# Designing a minibinder for a BlaI/MecI/CopY regulator

The target is a BlaI/MecI/CopY family transcriptional regulator from Actinomycetes, possibly a single domain of it. Its binding site is mostly helical, with hydrophobic patches bordered by polar and charged side chains.

Target sequence: MNDSAGRRRAAGELEGQVMTVLWSGGRSMTPAEVQARLDPAPAYNTVQTILIRLVDKQLVRRSRAGRAHAYEPVRSEADAAAAQLRATLSGVGDRHLTLQRFAETLDDAEAQVLRRLLSDTQPGSAWLGMIS

Starting binder, 63 residues: NNSSDEDERKKILILKYSIIAVIANIIYGRAKEEGDKELAKEAKKIATKALGKAFGLQNEIDS

Co-folded model of the target and the binder:
């Protein structure tokens, strides 16, 4: 059940962190380069296994970089974010209830900024400070 | 809480992080157009971190 030596990172969490590293990199990265960007750093074979799994899911593509493979996302982070949002809304049984529950997670400041965004597509730096 | 309630909470969080990523990417595009390098850097950092969290939570549901 639990790992033997200590806390084990949830499998999805590490996959998400690997994707974050790849989107932040701006170029394809080897498993060693990805590993170096993770904290705590998982074992090399774990990073390699994650990257291969992401290739199998068509989230990441692989190419040659000298003696090693290099990995990069198949979509820009912006396109992937829009796709994830649409998929999440499409995959819920009751979209109105889900959006209601989401709205309930917002404080008043967050709700005002989101309302402005939906009415006006030009958010500024102040909005980023409020949501971070 | 059992796994069904946990998955619902994760879906709400996935929605939140996905929206944050979308908004941050809009801000990133505007900041780049205006030559505001510091805002662009911050917006991209927020977008990539939020999207990574959404993907991680989605993988937990799918597994």
């Amino acid at each position: 059940m639990n790992d033997s030596a200590g806390r084990r990172r949830a499998a999805g969490e590490l996959e998400g962190q690997v994707m974050t590293v790849l989107w932040s990199g701006g170029r394809s990265m080897t498993p060693a380069e990805v590993q170096a960007r993770l904290d705590p750093a998982p074992a090399y074979n774990t990073v390699q296994t994650i990257l291969i799994r992401l290739v199998d899911k068509q989230l990441v593509r692989r190419s040659r970089a000298g003696r090693a493979h290099a990995y990069e996302p198949v979509r820009s982070e912006a396109d992937a974010a829009a796709a994830q949002l649409r998929a999440t809304l499409s995959g819920v049984g009751d979209r109105h209830l889900t959006l209601q529950r989401f709205a309930e997670t917002l404080d008043d400041a967050e709700a005002q900024v989101l309302r402005r965004l939906l009415s006006d597509t030009q958010p500024g730096s102040a909005w980023l400070g409020m949501i971070s | 809480n059992n796994s069904s309630d946990e998955d619902e909470r994760k879906k709400i969080l996935i929605l939140k992080y996905s929206i944050i990523a979308v908004i941050a990417n809009i801000i990133y595009g505007r900041a780049k157009e205006e030559g505001d390098k510091e805002l662009a850097k911050e917006a991209k950092k927020i977008a990539t971190k939020a999207l990574g969290k959404a993907f991680g939570l989605q993988n937990e549901i799918d597994s």

None of these binders has been made or assayed, so every structure and outcome is computed.

Binder helix 1 lies along the target's L85, L89 and F102, while helix 2 crosses the target's T20 and W23. All mutations are in the binder, and each variant is compared with the baseline, the best design so far.

## Side chains along both helices

The binder's E8, in helix 1, forms a salt bridge with the target's R101, and F55, in helix 2, rests on the target's W23, L59 and Q84. Does E8Q/F55V leave binding intact? Yes, and predicted binding improves, so both mutations enter the baseline. Q8 only grazes the target's T98, V55 keeps just the W23 contact, and the binder's N59 loses its hydrogen bond to the target's K57. These losses do not explain the gain, and neither mutation can be credited alone.

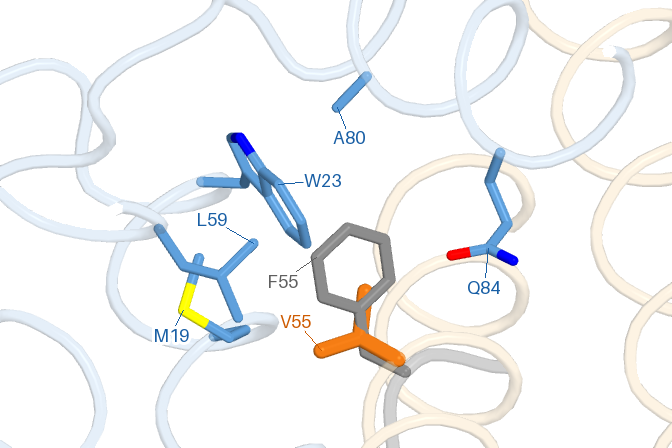
F55V near the target's W23, L59 and Q84, with the old side chain gray, the new one orange and target residues blue. In every panel, a dashed line is a polar contact in that particular model; the description keeps to bonds found in a majority of the models.

In helix 1, K16 lies against the target's F102. Would K16R be considered an affinity-maturing change? No, it erodes predicted affinity. Arginine keeps F102 and adds hydrogen bonds to the target's T105 and a salt bridge with E110, while the binder's I46 loses the target's I131. The new bonds may not repay the cost of burying a bulkier charged group.

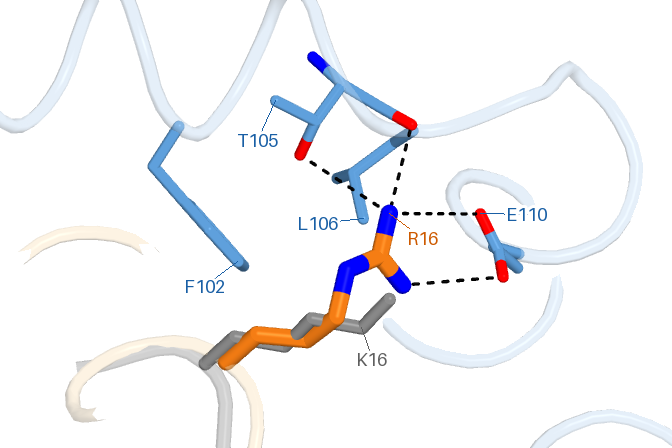
K16R with the target's F102, T105 and E110.

Near the end of helix 2, E60 touches the target's R9 and G12. True or false: E60K would boost affinity? False; predicted affinity drops sharply, and the binder cannot be placed reliably. A positive charge beside the target's arginines is probably repelled.

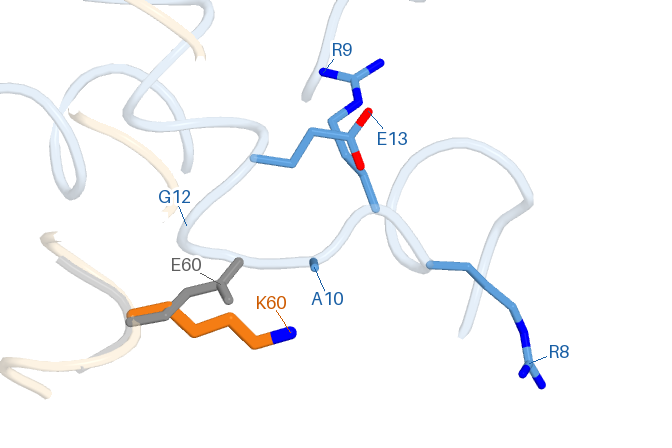
E60K with the target's R8, R9 and G12.

Early in helix 1, E6 forms a salt bridge with the target's R9. Does E6V preserve binding? No, it impairs modelled binding. Valine finds no lasting partner, and packing shifts farther along the helix. Losing the charge pair is the likely cost.

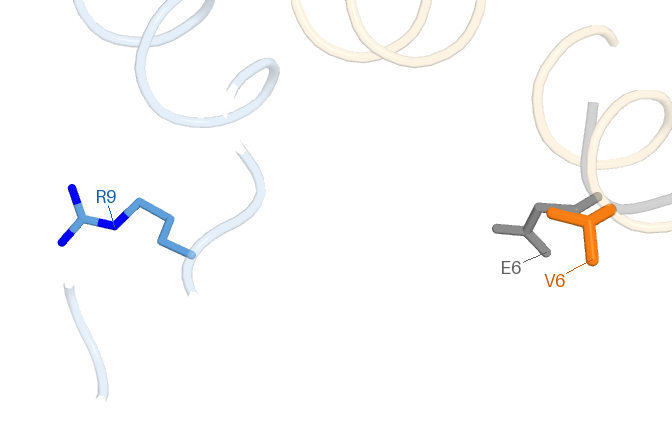
E6V with the target's R9.

Also in helix 1, I12 leans on the target's R101 and F102. Would I12E mature affinity? No, computed affinity falls. Glutamate makes no steady contact, even with R101 nearby, which suggests that nonpolar packing matters more here than an opposite charge.

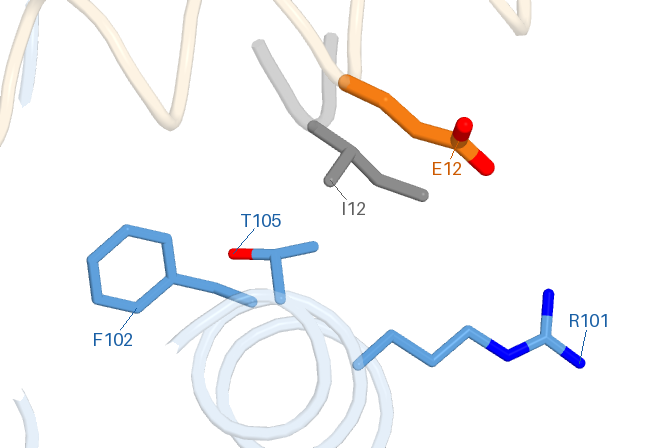
I12E with the target's R101 and F102.

In helix 2, G52 lightly brushes the target's G16, T20 and W23. True or false: G52Y would strengthen binding? False; predicted binding is far weaker, with no dependable binding position. The helices probably approach too closely to admit an aromatic ring.

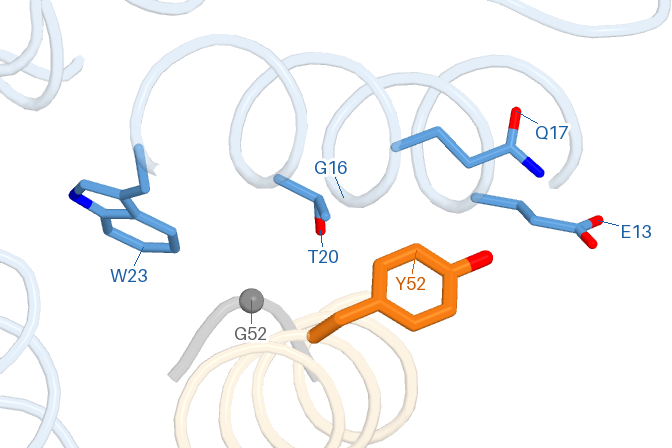
G52Y with the target's G16, T20 and W23.

## Outer contacts and the middle of helix 1

Early in helix 2, L39 rests on the target's S125 and L128. Does L39H leave binding intact? Yes, predicted binding is essentially untouched, and the baseline keeps leucine. Histidine meets the same residues, so this outer position seems to tolerate some polarity.

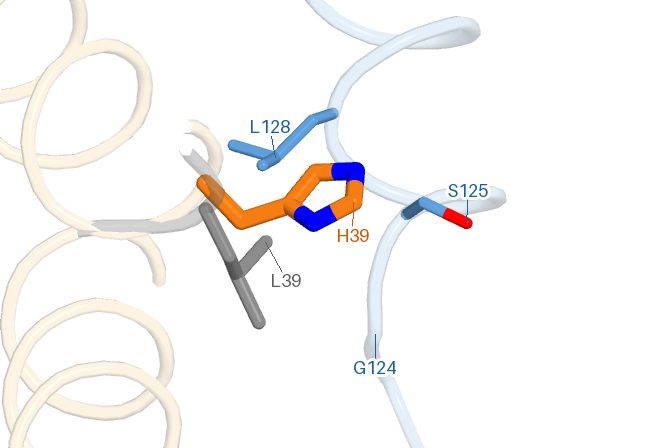
L39H with the target's S125 and L128.

Back in helix 1, K16 contacts the target's F102. Would K16I count as affinity maturation? No, expected affinity falls steeply, and the modelled arrangement becomes uncertain. Taken with K16R, this suggests that lysine's slender, flexible chain and charged tip suit the space between the target's F102 and E110.

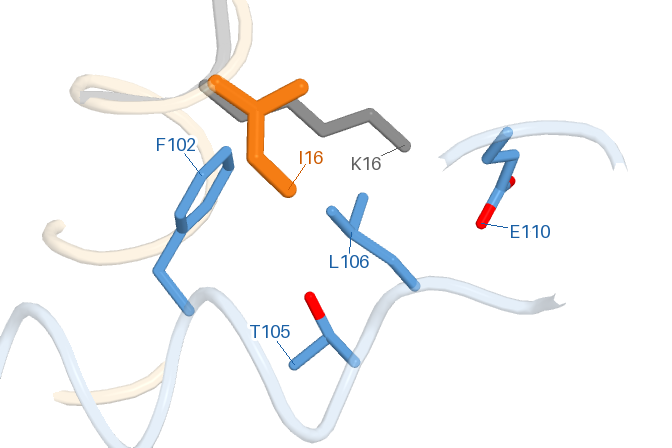
K16I with the target's F102, T105 and E110.

Nearby, the binder's I14 sits against the target's Q84 and T88. True or false: I14S would raise affinity? False; predicted affinity is much lower, and no convincing complex emerges. Serine is probably too small and polar to replace isoleucine's packing.

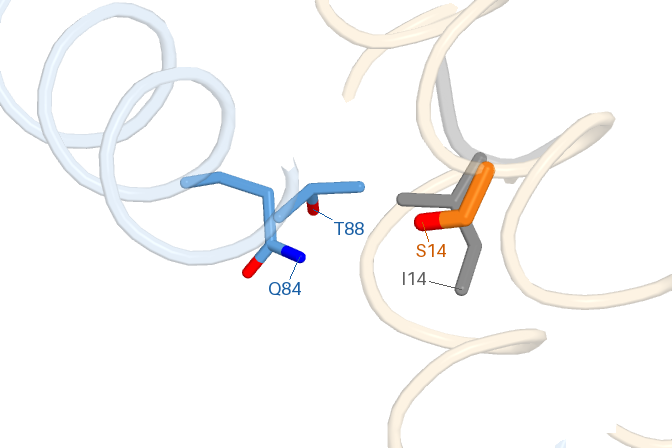
I14S with the target's Q84 and T88.

## The inner face and tip of helix 2

The binder's T48 hydrogen-bonds to the target's S24 and, through a backbone contact, T20, and packs against W23 and E77. One turn away, G52 skims the target's G16, T20 and W23. Does binding survive T48R/G52R? No, predicted binding suffers badly, and the binder's placement is unreliable. The arginines likely crowd this close approach, though their effects cannot be separated.

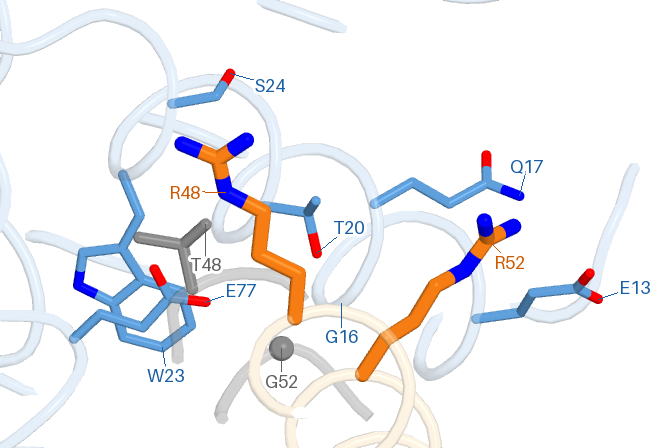
T48R/G52R with the target's G16, T20, W23, S24 and E77.

Another turn along, G56 just reaches the target's G12 and G16. Would G56S be an affinity-maturing change? No, computed affinity erodes severely, with no trustworthy fit. Glycines facing each other let backbones lie close, so even serine may be too large.

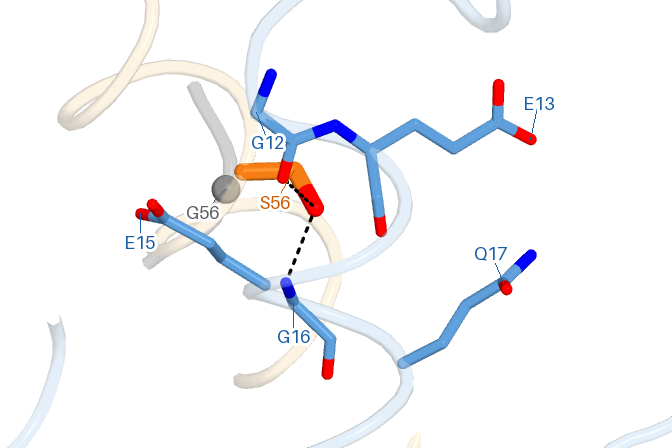
G56S with the target's G12 and G16.

The binder's N59 hydrogen-bonds to the target's E15 and touches E15 and K57. True or false: N59L would boost affinity? True, predicted affinity goes up, and N59L joins the baseline. Leucine gives up the hydrogen bond but keeps both packing partners and also reaches the target's own L59. That added nonpolar contact plausibly outweighs the lost bond and the binder's I12 slipping off the target's F102.

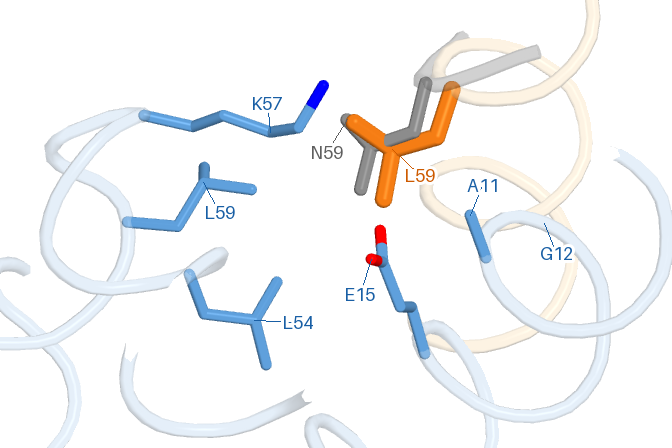
N59L with the target's E15, K57 and L59.

## Where each helix meets the target

In helix 1, L15 nestles against the target's L89 and F102, while in helix 2, E60 touches the target's G12. Does L15E/E60Q leave binding intact? No, modelled binding is greatly impaired, and the binder has no clear placement. Burying a charge among hydrophobic residues is a likely cause, but removing the charge of E60 may also contribute.

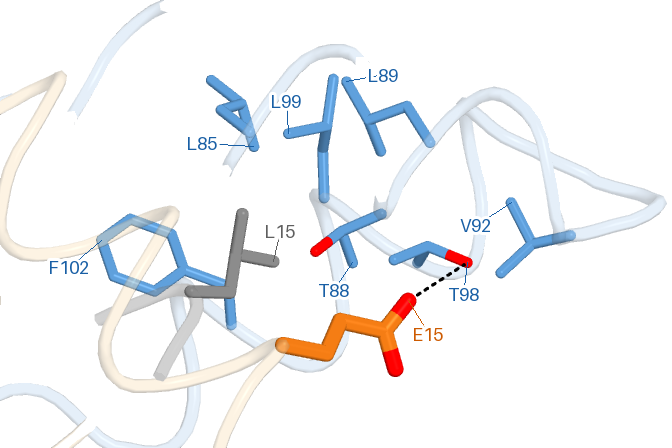
L15E with the target's L85, L89 and F102.

R30, in helix 1, grazes the target's L117 and D120, and A47, in helix 2, grazes the target's E77. Would R30K/A47I mature affinity? No, predicted affinity falls a long way. K30 only brushes the target's T121, and I47 presses on E77. The binder's N25 loses its hydrogen bond to E77, while T48 trades its bonds to the target's T20 and S24 for one to E77. Extra bulk at 47 may displace helix 2, although neither mutation is tried alone.

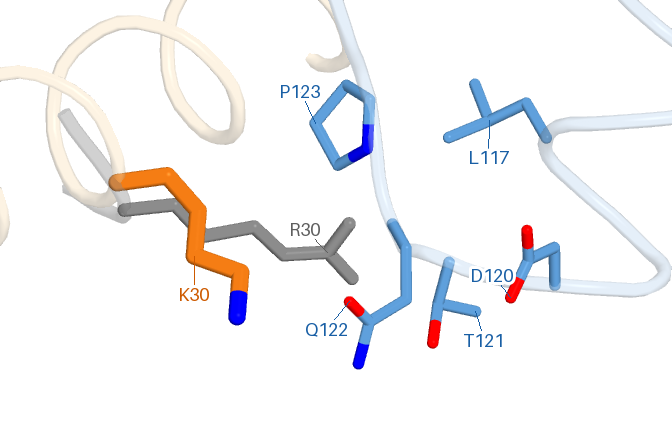
R30K with the target's L117, D120 and T121.

In helix 2, I46 has no consistent target contact in the current baseline. True or false: I46T would tighten binding? True, predicted affinity rises, and I46T is carried forward. Threonine settles against the target's L128 and I131, although the binder's I23 loses the target's L114. The smaller side chain may let these surfaces sit closer.

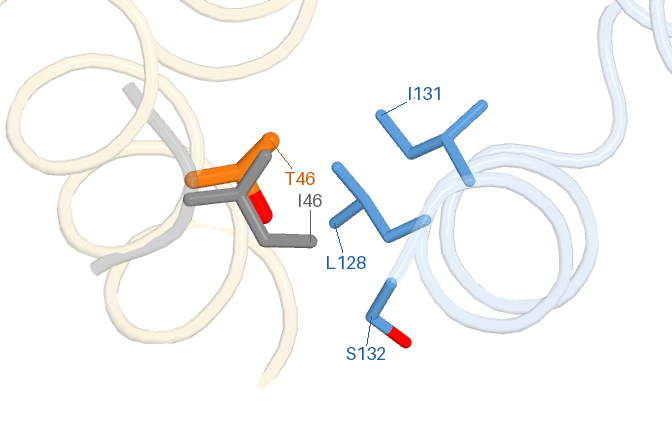
I46T with the target's L128 and I131.

The binder's T46 now packs against the target's L128 and I131, while G56 lightly touches the target's G12 and G16. Does T46V/G56N preserve binding? No, expected binding is much poorer. V46 retains only L128, and N56 touches the target's E13 and hydrogen-bonds to its backbone. The binder's T48 loses its bonds to the target's T20 and S24, and the binder's L59 leaves the target's L59. Crowding at 56 would agree with G56S, but T46V may share the responsibility.

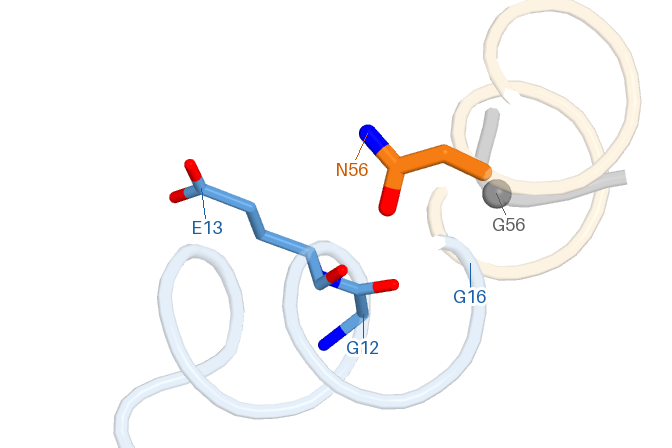
G56N with the target's G12, E13 and G16.

The binder's G52 still makes only faint contact with the target's G16, T20 and W23. Would G52S be considered affinity-maturing? No, predicted affinity declines sharply. Serine hydrogen-bonds to the target's T20 and the backbone of G16, but the binder's T48 loses its bonds to T20 and S24 and its packing on W23. As with tyrosine and arginine, the side chain seems to disturb a fit that needs glycine.

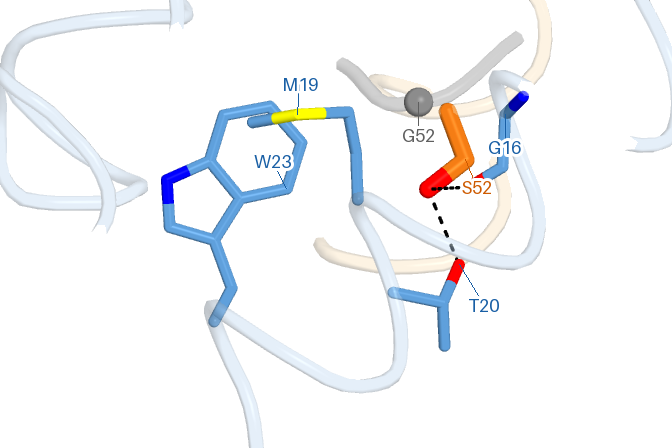
G52S with the target's G16, T20 and W23.

## What this target wants from a binder

The best design carries E8Q/I46T/F55V/N59L. It is predicted to bind far better than the starting design, and its interface is modelled with confidence.

Its sequence: NNSSDEDQRKKILILKYSIIAVIANIIYGRAKEEGDKELAKEAKKTATKALGKAVGLQLEIDS

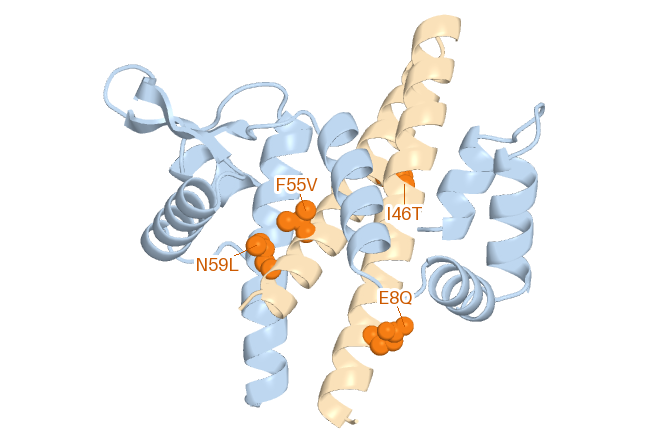
The final complex, with the target pale blue, the binder pale orange and side chains that differ from the start as orange spheres.

On binder helix 1, the predictions favor hydrophobic side chains at I12, I14 and L15, facing the target's T88, L89 and F102 region, with lysine at 16 reaching toward the target's E110. The binder's I19, V22, I23 and I27 extend the nonpolar face across the target's L85 and W127, though they are never varied here.

On helix 2, they favor glycine at 52 and 56, where the target's helix passes close, and threonine at 48, bonded to the target's T20 and S24. Several much weaker predicted binders lose those bonds. Threonine suits 46, and leucine suits 59. The binder's L51 and V55 cover the target's W23, with the valine supported only alongside E8Q. Position 39 accepts leucine or histidine.

The predictions also favor keeping the binder's acidic E6 and E60 near the target's R9. They argue against charge on the hydrophobic face of helix 1, a positive charge at 60, any side chain at 52 or 56, and possibly added bulk at 47 or 48. Against this target, an extra hydrogen bond seems worth little if it disturbs the close fit of the helices.